# Editing a nanobody against a Rap1a domain protein

The target was a Rap1a immunity protein domain-containing protein from Celeribacter ethanolicus. Its binding site was a mostly helical surface, rich in hydrophobic side chains and dotted with glutamates.

Target sequence: MKYVMAAGLTVMCQIGVAQAEDLKTAYVNGCMAEGESPVVCDCAYGVAERTLDPDVIRIAIALSGGNVAAAQTLVVSAGYSGAEDPELIADVMGFARAVEAQCLP

Starting nanobody (VHH): QVQLQESGGGSVQAGGSLRLSCVASGSIFGLYRMDWYRQAPGKQRELVAGITTDGHTNYGDFVKGRFTISRDNAKNTVYLQMDSLKPEDTAVYYCAAKVGFSLSSRPSYWGHGTQVTVSS

Every structure and binding outcome here was predicted by computer, and none was measured. Numbering runs sequentially along each chain and follows no antibody scheme.

At the start, binder I28 and L31 in CDR1 lay against target L63 and A83, while T52 and D54 in CDR2 met target M93. In CDR3, F101 sat among target V56, A60, L63, V92 and F95, and S102 hydrogen-bonded to target E34. Each step edited the baseline, meaning the best design so far, and was compared with it.

## Step 1: I28Y, D54M, F101Y, R106Y

With I28Y, D54M, F101Y and R106Y, computed binding went down sharply, and the baseline stood. The variant could not be placed reliably, so its contacts were unknown. Binder I28 and F101 had occupied largely nonpolar surroundings, where a tyrosine hydroxyl might lack a partner, but neither edit was tested alone.

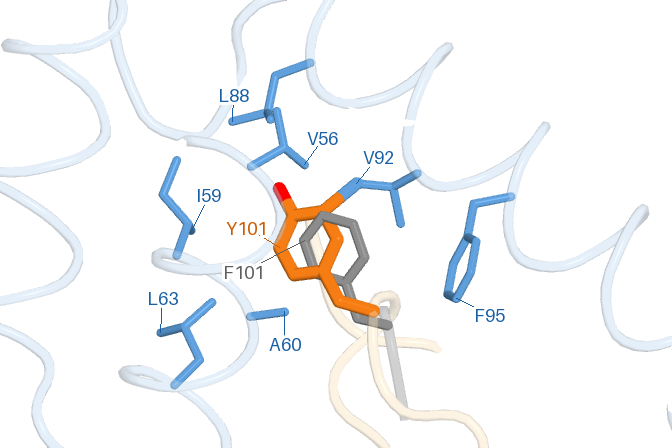
F101Y among target V56, A60, L63, V92 and F95, with the old side chain gray, the new one orange and target residues blue. Dashes in these pictures mark polar contacts in a single prediction; the text follows the consensus of the predictions, so the two can differ.

## Step 2: L103V, S105D

L103V and S105D made a better predicted binder, which became the baseline. In CDR3, L103 had rested against target C31, E36 and V99. The shorter valine kept E36 and V99 and exchanged C31 for F95. Binder S105 had grazed target E36, whereas D105 had no lasting contact, and binder F101 lost target L63. Valine may have fitted this hydrophobic patch better, though either edit could have supplied the gain.

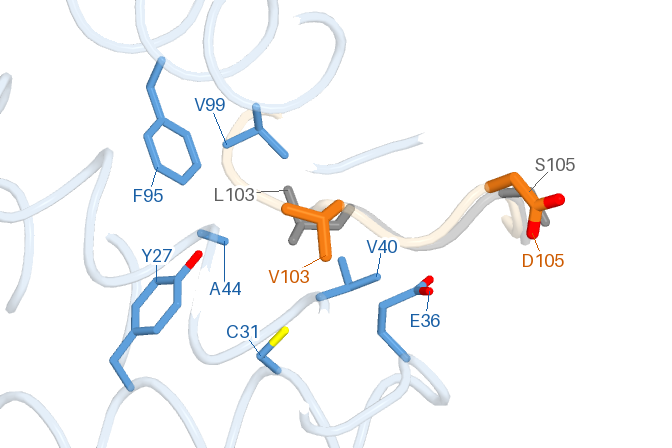
L103V and S105D, with target C31, E36, F95 and V99.

## Step 3: G30K, D54S, S102W, S104H

The modelled interaction got much weaker with G30K, D54S, S102W and S104H, and none was kept. No trustworthy arrangement emerged. Binder S102 had hydrogen-bonded to target E34, and S104 had brushed target E34 and E36. Bulky rings may have crowded this acidic patch, although the CDR1 and CDR2 edits could also have been responsible.

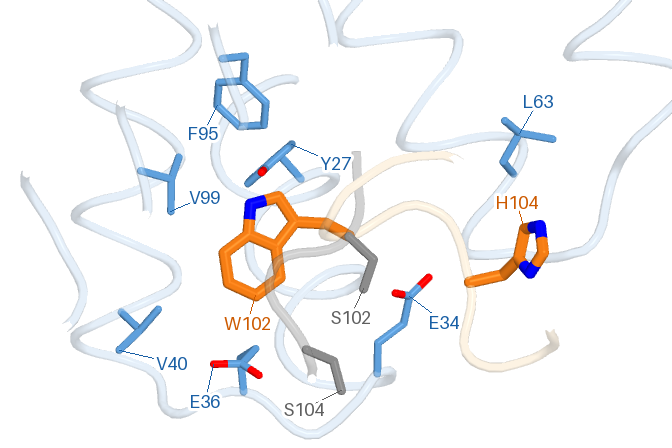
S102W and S104H, with target Y27, E34, E36 and F95.

## Step 4: G100D

G100D was predicted to diminish binding and was dropped. The CDR3 glycine had made faint contact with target V92 and A96, and aspartate added only a light touch on target M93. A carboxylate beside these nonpolar residues probably gave up some water without gaining a charged partner. The loop may also have relied on glycine's flexibility.

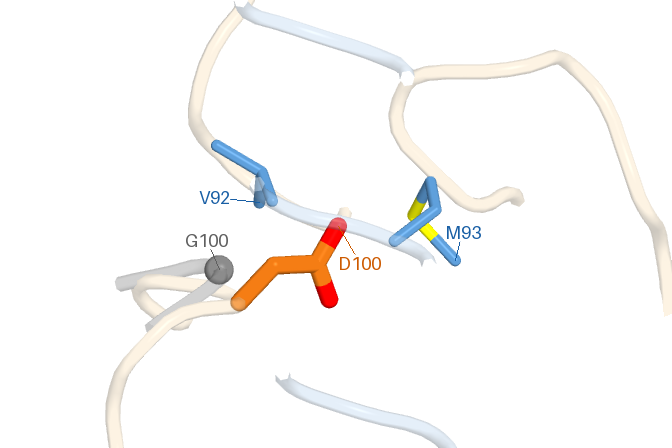
G100D beside target V92 and M93.

## Step 5: S27V, T53G, D54W, S102K

Combining S27V, T53G, D54W and S102K gave a far poorer predicted binder, leaving the baseline unchanged. Its position on the target was uncertain. The edits removed the threonine side chain that had leaned on target V92, put a large ring where aspartate had met target M93, and replaced the serine bonded to target E34. Any of these could have mattered.

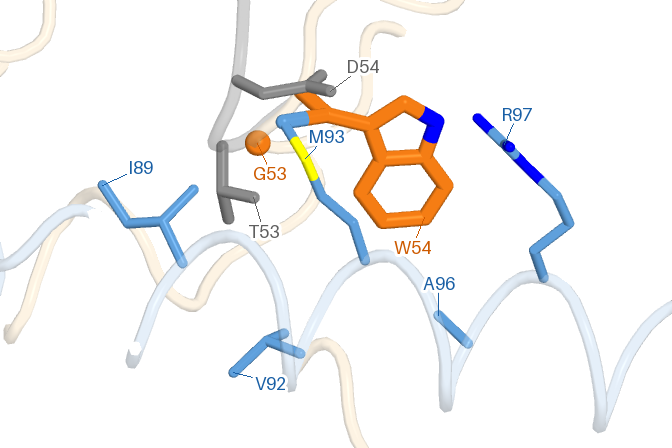
D54W and T53G, with target I89, V92, M93 and R97.

## Step 6: G26L, S27Y, S104V, S108Y

Computed binding fell steeply with G26L, S27Y, S104V and S108Y, so they were discarded. Binder S104 and S108 had only skimmed target E34. Both replacements pressed against it, and Y108 also hydrogen-bonded to it and reached target S64. In CDR1, positions 26 and 27 lost their light contact with target V68, and binder Q1 lost its packing against target G66. Disturbance around CDR1 may have outweighed the added CDR3 contacts.

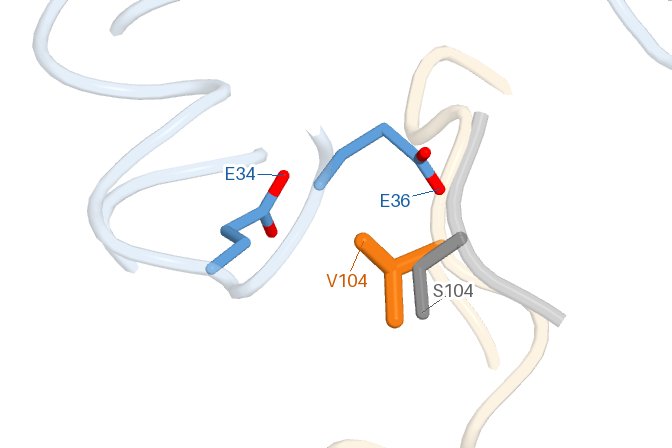
S104V beside target E34 and E36.

## Step 7: T53K, S104G

T53K with S104G was predicted to diminish binding greatly, and the pair was set aside. Lysine traded threonine's contact with target V92 for target I89 and a salt bridge to target E84, while G104 stayed peripheral. Binder H56 gained a hydrogen bond to target R97, but binder L31 and N73 lost their packing against target L63 and E84, respectively. The new polar links apparently did not repay the disruption.

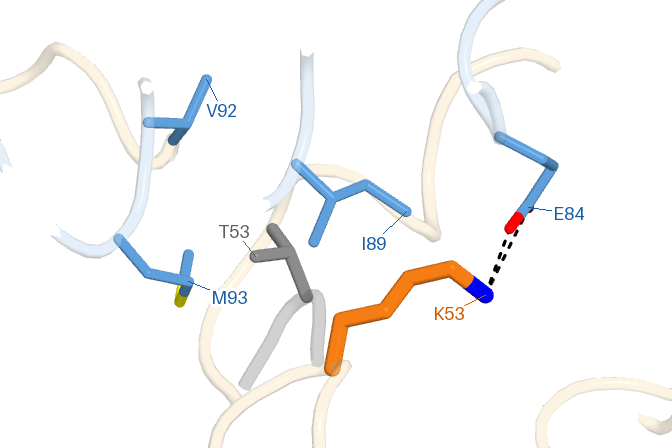
T53K with target E84, I89, V92 and M93.

## Step 8: G26F, D54S, G100R, S102V

G26F, D54S, G100R and S102V left the modelled interaction far weaker and were not retained. The complex was too uncertain to read. Arginine brought bulk and charge to a position near target V92 and A96, and valine had no hydroxyl to offer target E34. Both were plausible costs, but neither was isolated.

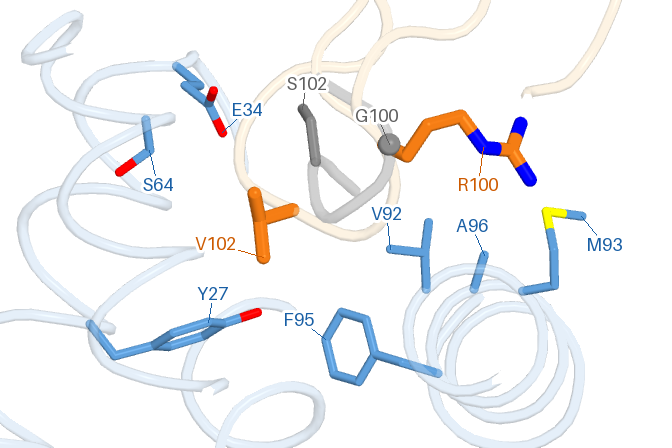
G100R and S102V laid onto the baseline's pose, with target E34, V92, M93 and A96.

## Step 9: G30L, G100E, S102R, S108K

The variant carrying G30L, G100E, S102R and S108K was a much poorer predicted binder, and the baseline held. Several faint contacts became firmer: L30 met target A83 and E84, E100 met target V92 and M93, and K108 formed a salt bridge with target E34. However, R102 lost serine's hydrogen bond to that glutamate, and binder Q1 and N73 lost packing. The missing bond and a charge against nonpolar surface may have outweighed the gains.

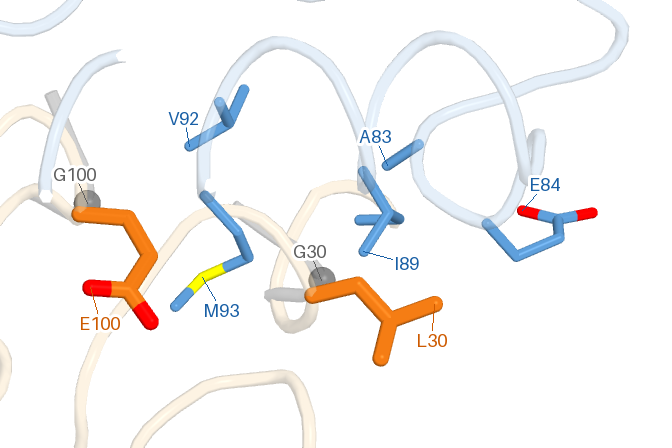
G30L and G100E, with target A83, E84, V92 and M93.

## Step 10: D54S, Y109V

D54S and Y109V sent computed binding down a long way, and neither was carried forward. Serine still lay against target M93, as aspartate had. Valine lost tyrosine's glancing contacts with target L63 and G66. These small contact changes did not explain so large a drop.

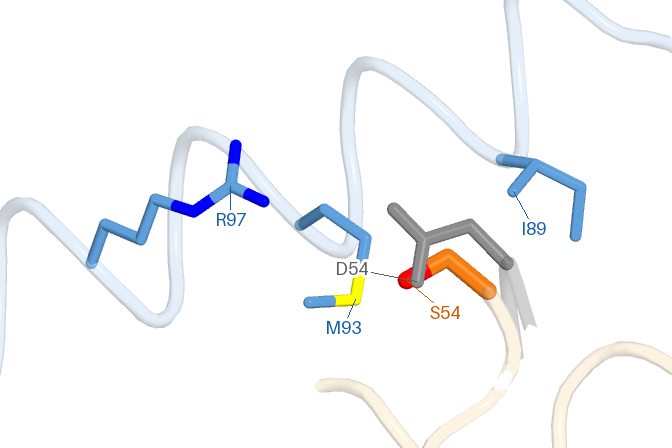
D54S with target I89, M93 and R97.

## Step 11: G26L, L31V, T53V, D54V

Together, G26L, L31V, T53V and D54V were predicted to diminish binding severely and were dropped. No dependable binding geometry was found. Binder L31 had reached target L63, A83 and L88, which a shorter valine might not span. The adjacent valines in CDR2 could also have changed how that loop met target V92 and M93.

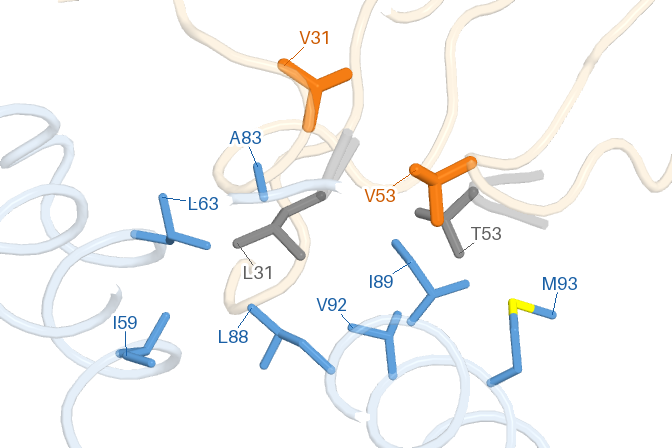
L31V and T53V laid onto the baseline's pose, with target L63, A83, L88, V92 and M93.

## Step 12: G30W, L31Y, F101K, S102P

With G30W, L31Y, F101K and S102P, the modelled interaction became much weaker, and the baseline remained. The variant's placement was unresolved. Binder F101 had nestled among target L52, V56, A60, V92 and F95, a hydrophobic pocket ill suited to lysine's charge. That was a likely cost, alongside larger rings in CDR1 and a proline constraining CDR3.

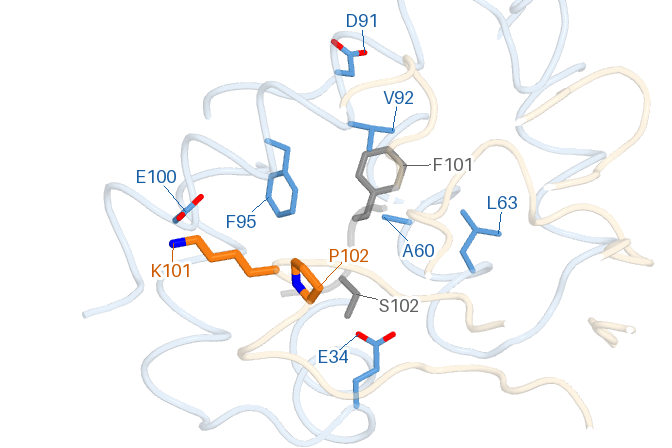
F101K and S102P laid onto the baseline's pose, with target E34, A60, L63, V92 and F95.

## Step 13: I28L

I28L was predicted to boost binding and joined L103V and S105D in the baseline. In CDR1, isoleucine had contacted target A71, Q72 and A83. Leucine kept these and also reached target V75, although binder Q1 lost its packing against target G66. The two side chains are equal in size and similarly hydrophobic, so the gain probably came from shape: leucine branches farther from the backbone.

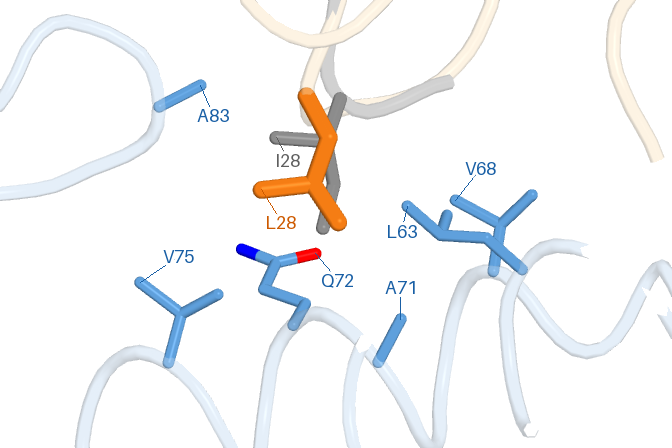
I28L among target A71, Q72, V75 and A83.

## Step 14: S27E, G30D, D54E, S102P

Computed binding dropped heavily with S27E, G30D, D54E and S102P, and all were discarded. The new contacts could not be assigned. In the baseline, binder S27 and S102 had hydrogen-bonded to target Q72 and E34, respectively. Replacing both serines may have broken those bonds, and D30 may have been repelled by nearby target E84.

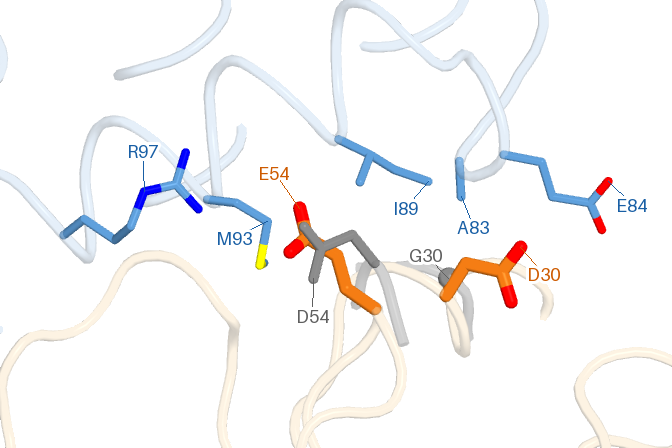
D54E and G30D, with target A83, E84, M93 and R97.

## Step 15: G30S

G30S left computed binding essentially unchanged, so the baseline kept its glycine. That CDR1 residue had lightly touched target A83 and I89, whereas serine sat more closely against target A83 and E84. There seemed to be room for a small polar side chain, but the closer contact brought no clear benefit.

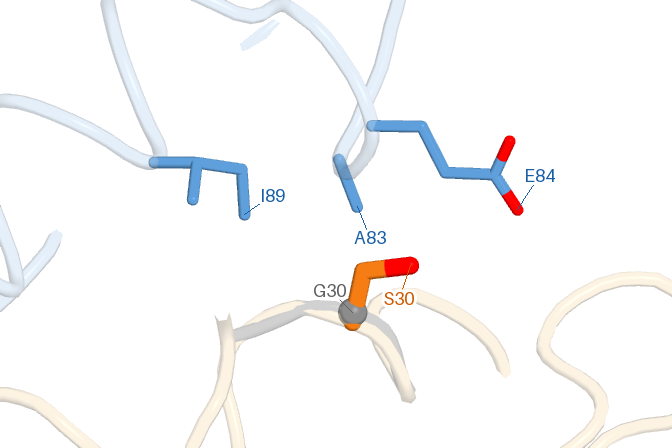
G30S beside target A83, E84 and I89.

## Step 16: G30S, T53R

Pairing G30S with T53R produced a far poorer predicted binder, which was not kept. It had no reliable position on the target. Since G30S alone had been neutral, T53R was the likely cause. Threonine had rested on target V92, and a long, charged side chain probably suited that nonpolar surface badly, consistent with the lysine variant in step 7.

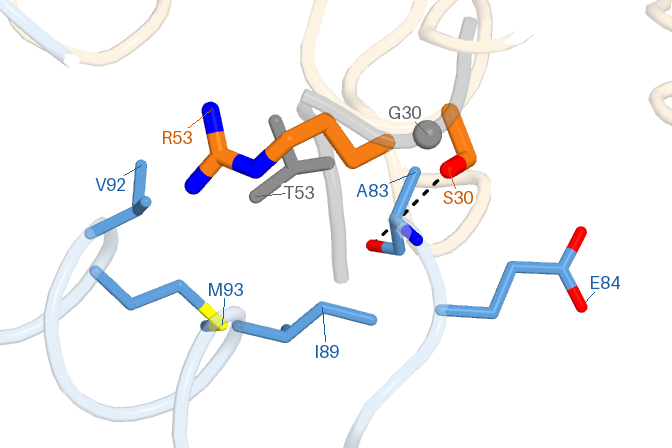
T53R and G30S, with target E84, I89, V92 and M93.

## Step 17: S27N, G30L, S102P, Y109F

S27N, G30L, S102P and Y109F made the modelled interaction far weaker, and the baseline stayed. No clear binding mode emerged. The serines bonded to target Q72 and E34 were again replaced, and proline could donate no hydrogen bond at all. Leucine's bulk near target A83 and I89 was another possible cost.

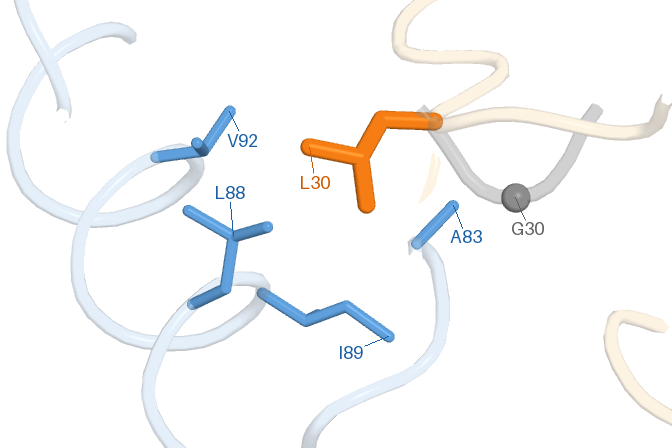
G30L with target A83, L88, I89 and V92.

## Step 18: Y32V

Y32V drove computed binding sharply down and was dropped. The CDR1 tyrosine had only grazed target L63 and V68, and the valine variant could not be positioned with confidence. Such slight contacts did not account for the loss. The aromatic ring may instead have braced the binder's own loops.

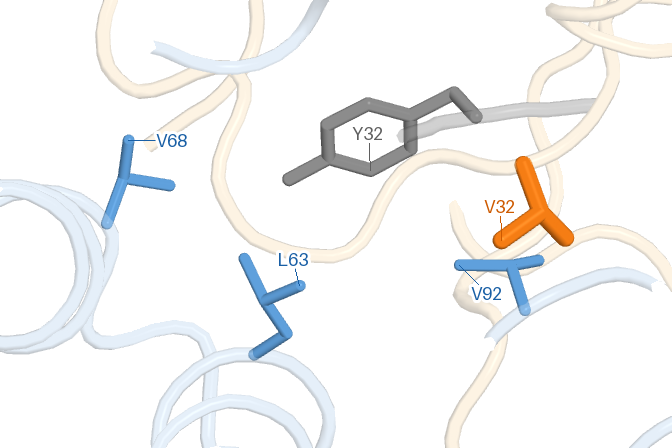
Y32V laid onto the baseline's pose, with target L63, V68 and V92.

## Step 19: G30S, R33T, T53P, V99S

The modelled interaction got stronger with G30S, R33T, T53P and V99S, and all entered the baseline. P53 lay against target I89 and M93, where threonine had met target V92, and S30 again contacted target A83 and E84. Position 33 had no lasting target contact before or after. S99 kept valine's contact with target L63, and binder Y32 and F101 now settled against that leucine too. A compact, rigid proline may have suited CDR2, but its contribution could not be separated from the others.

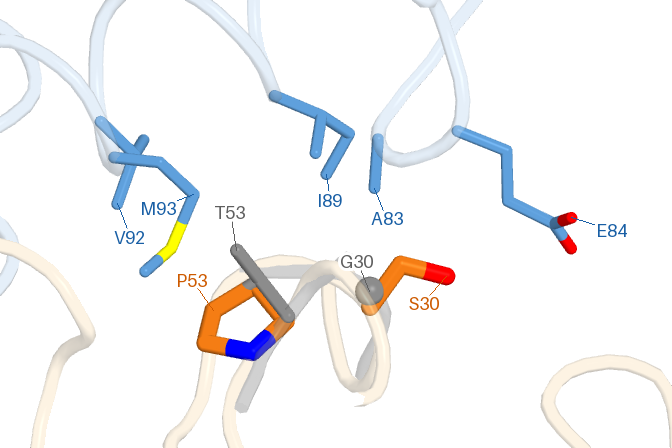
T53P and G30S, with target A83, E84, I89, V92 and M93.

## The resulting design

The best design overall came from step 19 and carried I28L, G30S, R33T, T53P, V99S, L103V and S105D. It was a far better predicted binder than the starting nanobody, with a confidently modelled interface.

Final sequence: QVQLQESGGGSVQAGGSLRLSCVASGSLFSLYTMDWYRQAPGKQRELVAGITPDGHTNYGDFVKGRFTISRDNAKNTVYLQMDSLKPEDTAVYYCAAKSGFSVSDRPSYWGHGTQVTVSS

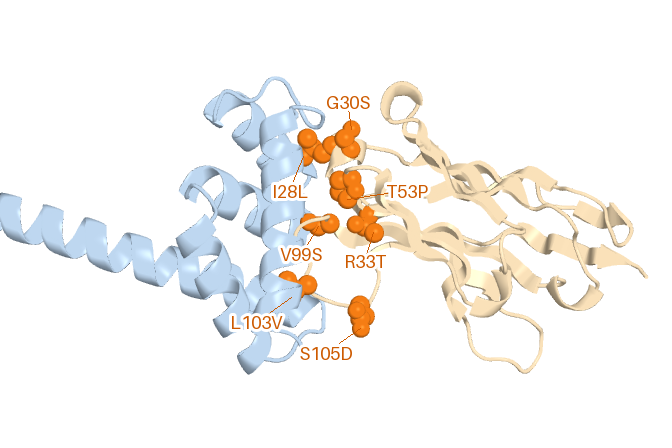
The whole final complex, with the target pale blue, the binder pale orange and side chains that differ from the start as orange spheres.

## What this target wants from a binder

The predictions favored closely fitted hydrophobic side chains. Binder F101 filled the pocket formed by target L52, V56, A60, L63, V92 and F95, and V103 covered target F95 and V99. In CDR1, leucine was preferred to isoleucine at position 28, L31 spanned target L63, A83 and L88, and position 32 strongly favored tyrosine over valine.

Small residues suited the positions around this core: glycine or serine at binder position 30, threonine or proline at 53, and glycine at 100. Polar contacts completed the final model, with binder S27 hydrogen-bonded to target Q72, S102 and S104 bonded to target E34, and D54 resting on target M93 while forming a salt bridge with target R97. Every variant that replaced D54 or S102 was a far poorer predicted binder, though each carried other edits too.

The predictions argued against charged side chains at binder positions 53 and 100, and against sets of edits that disturbed F101 or the hydrogen-bonding serines. New salt bridges to the target's glutamates did not rescue variants that lost existing contacts.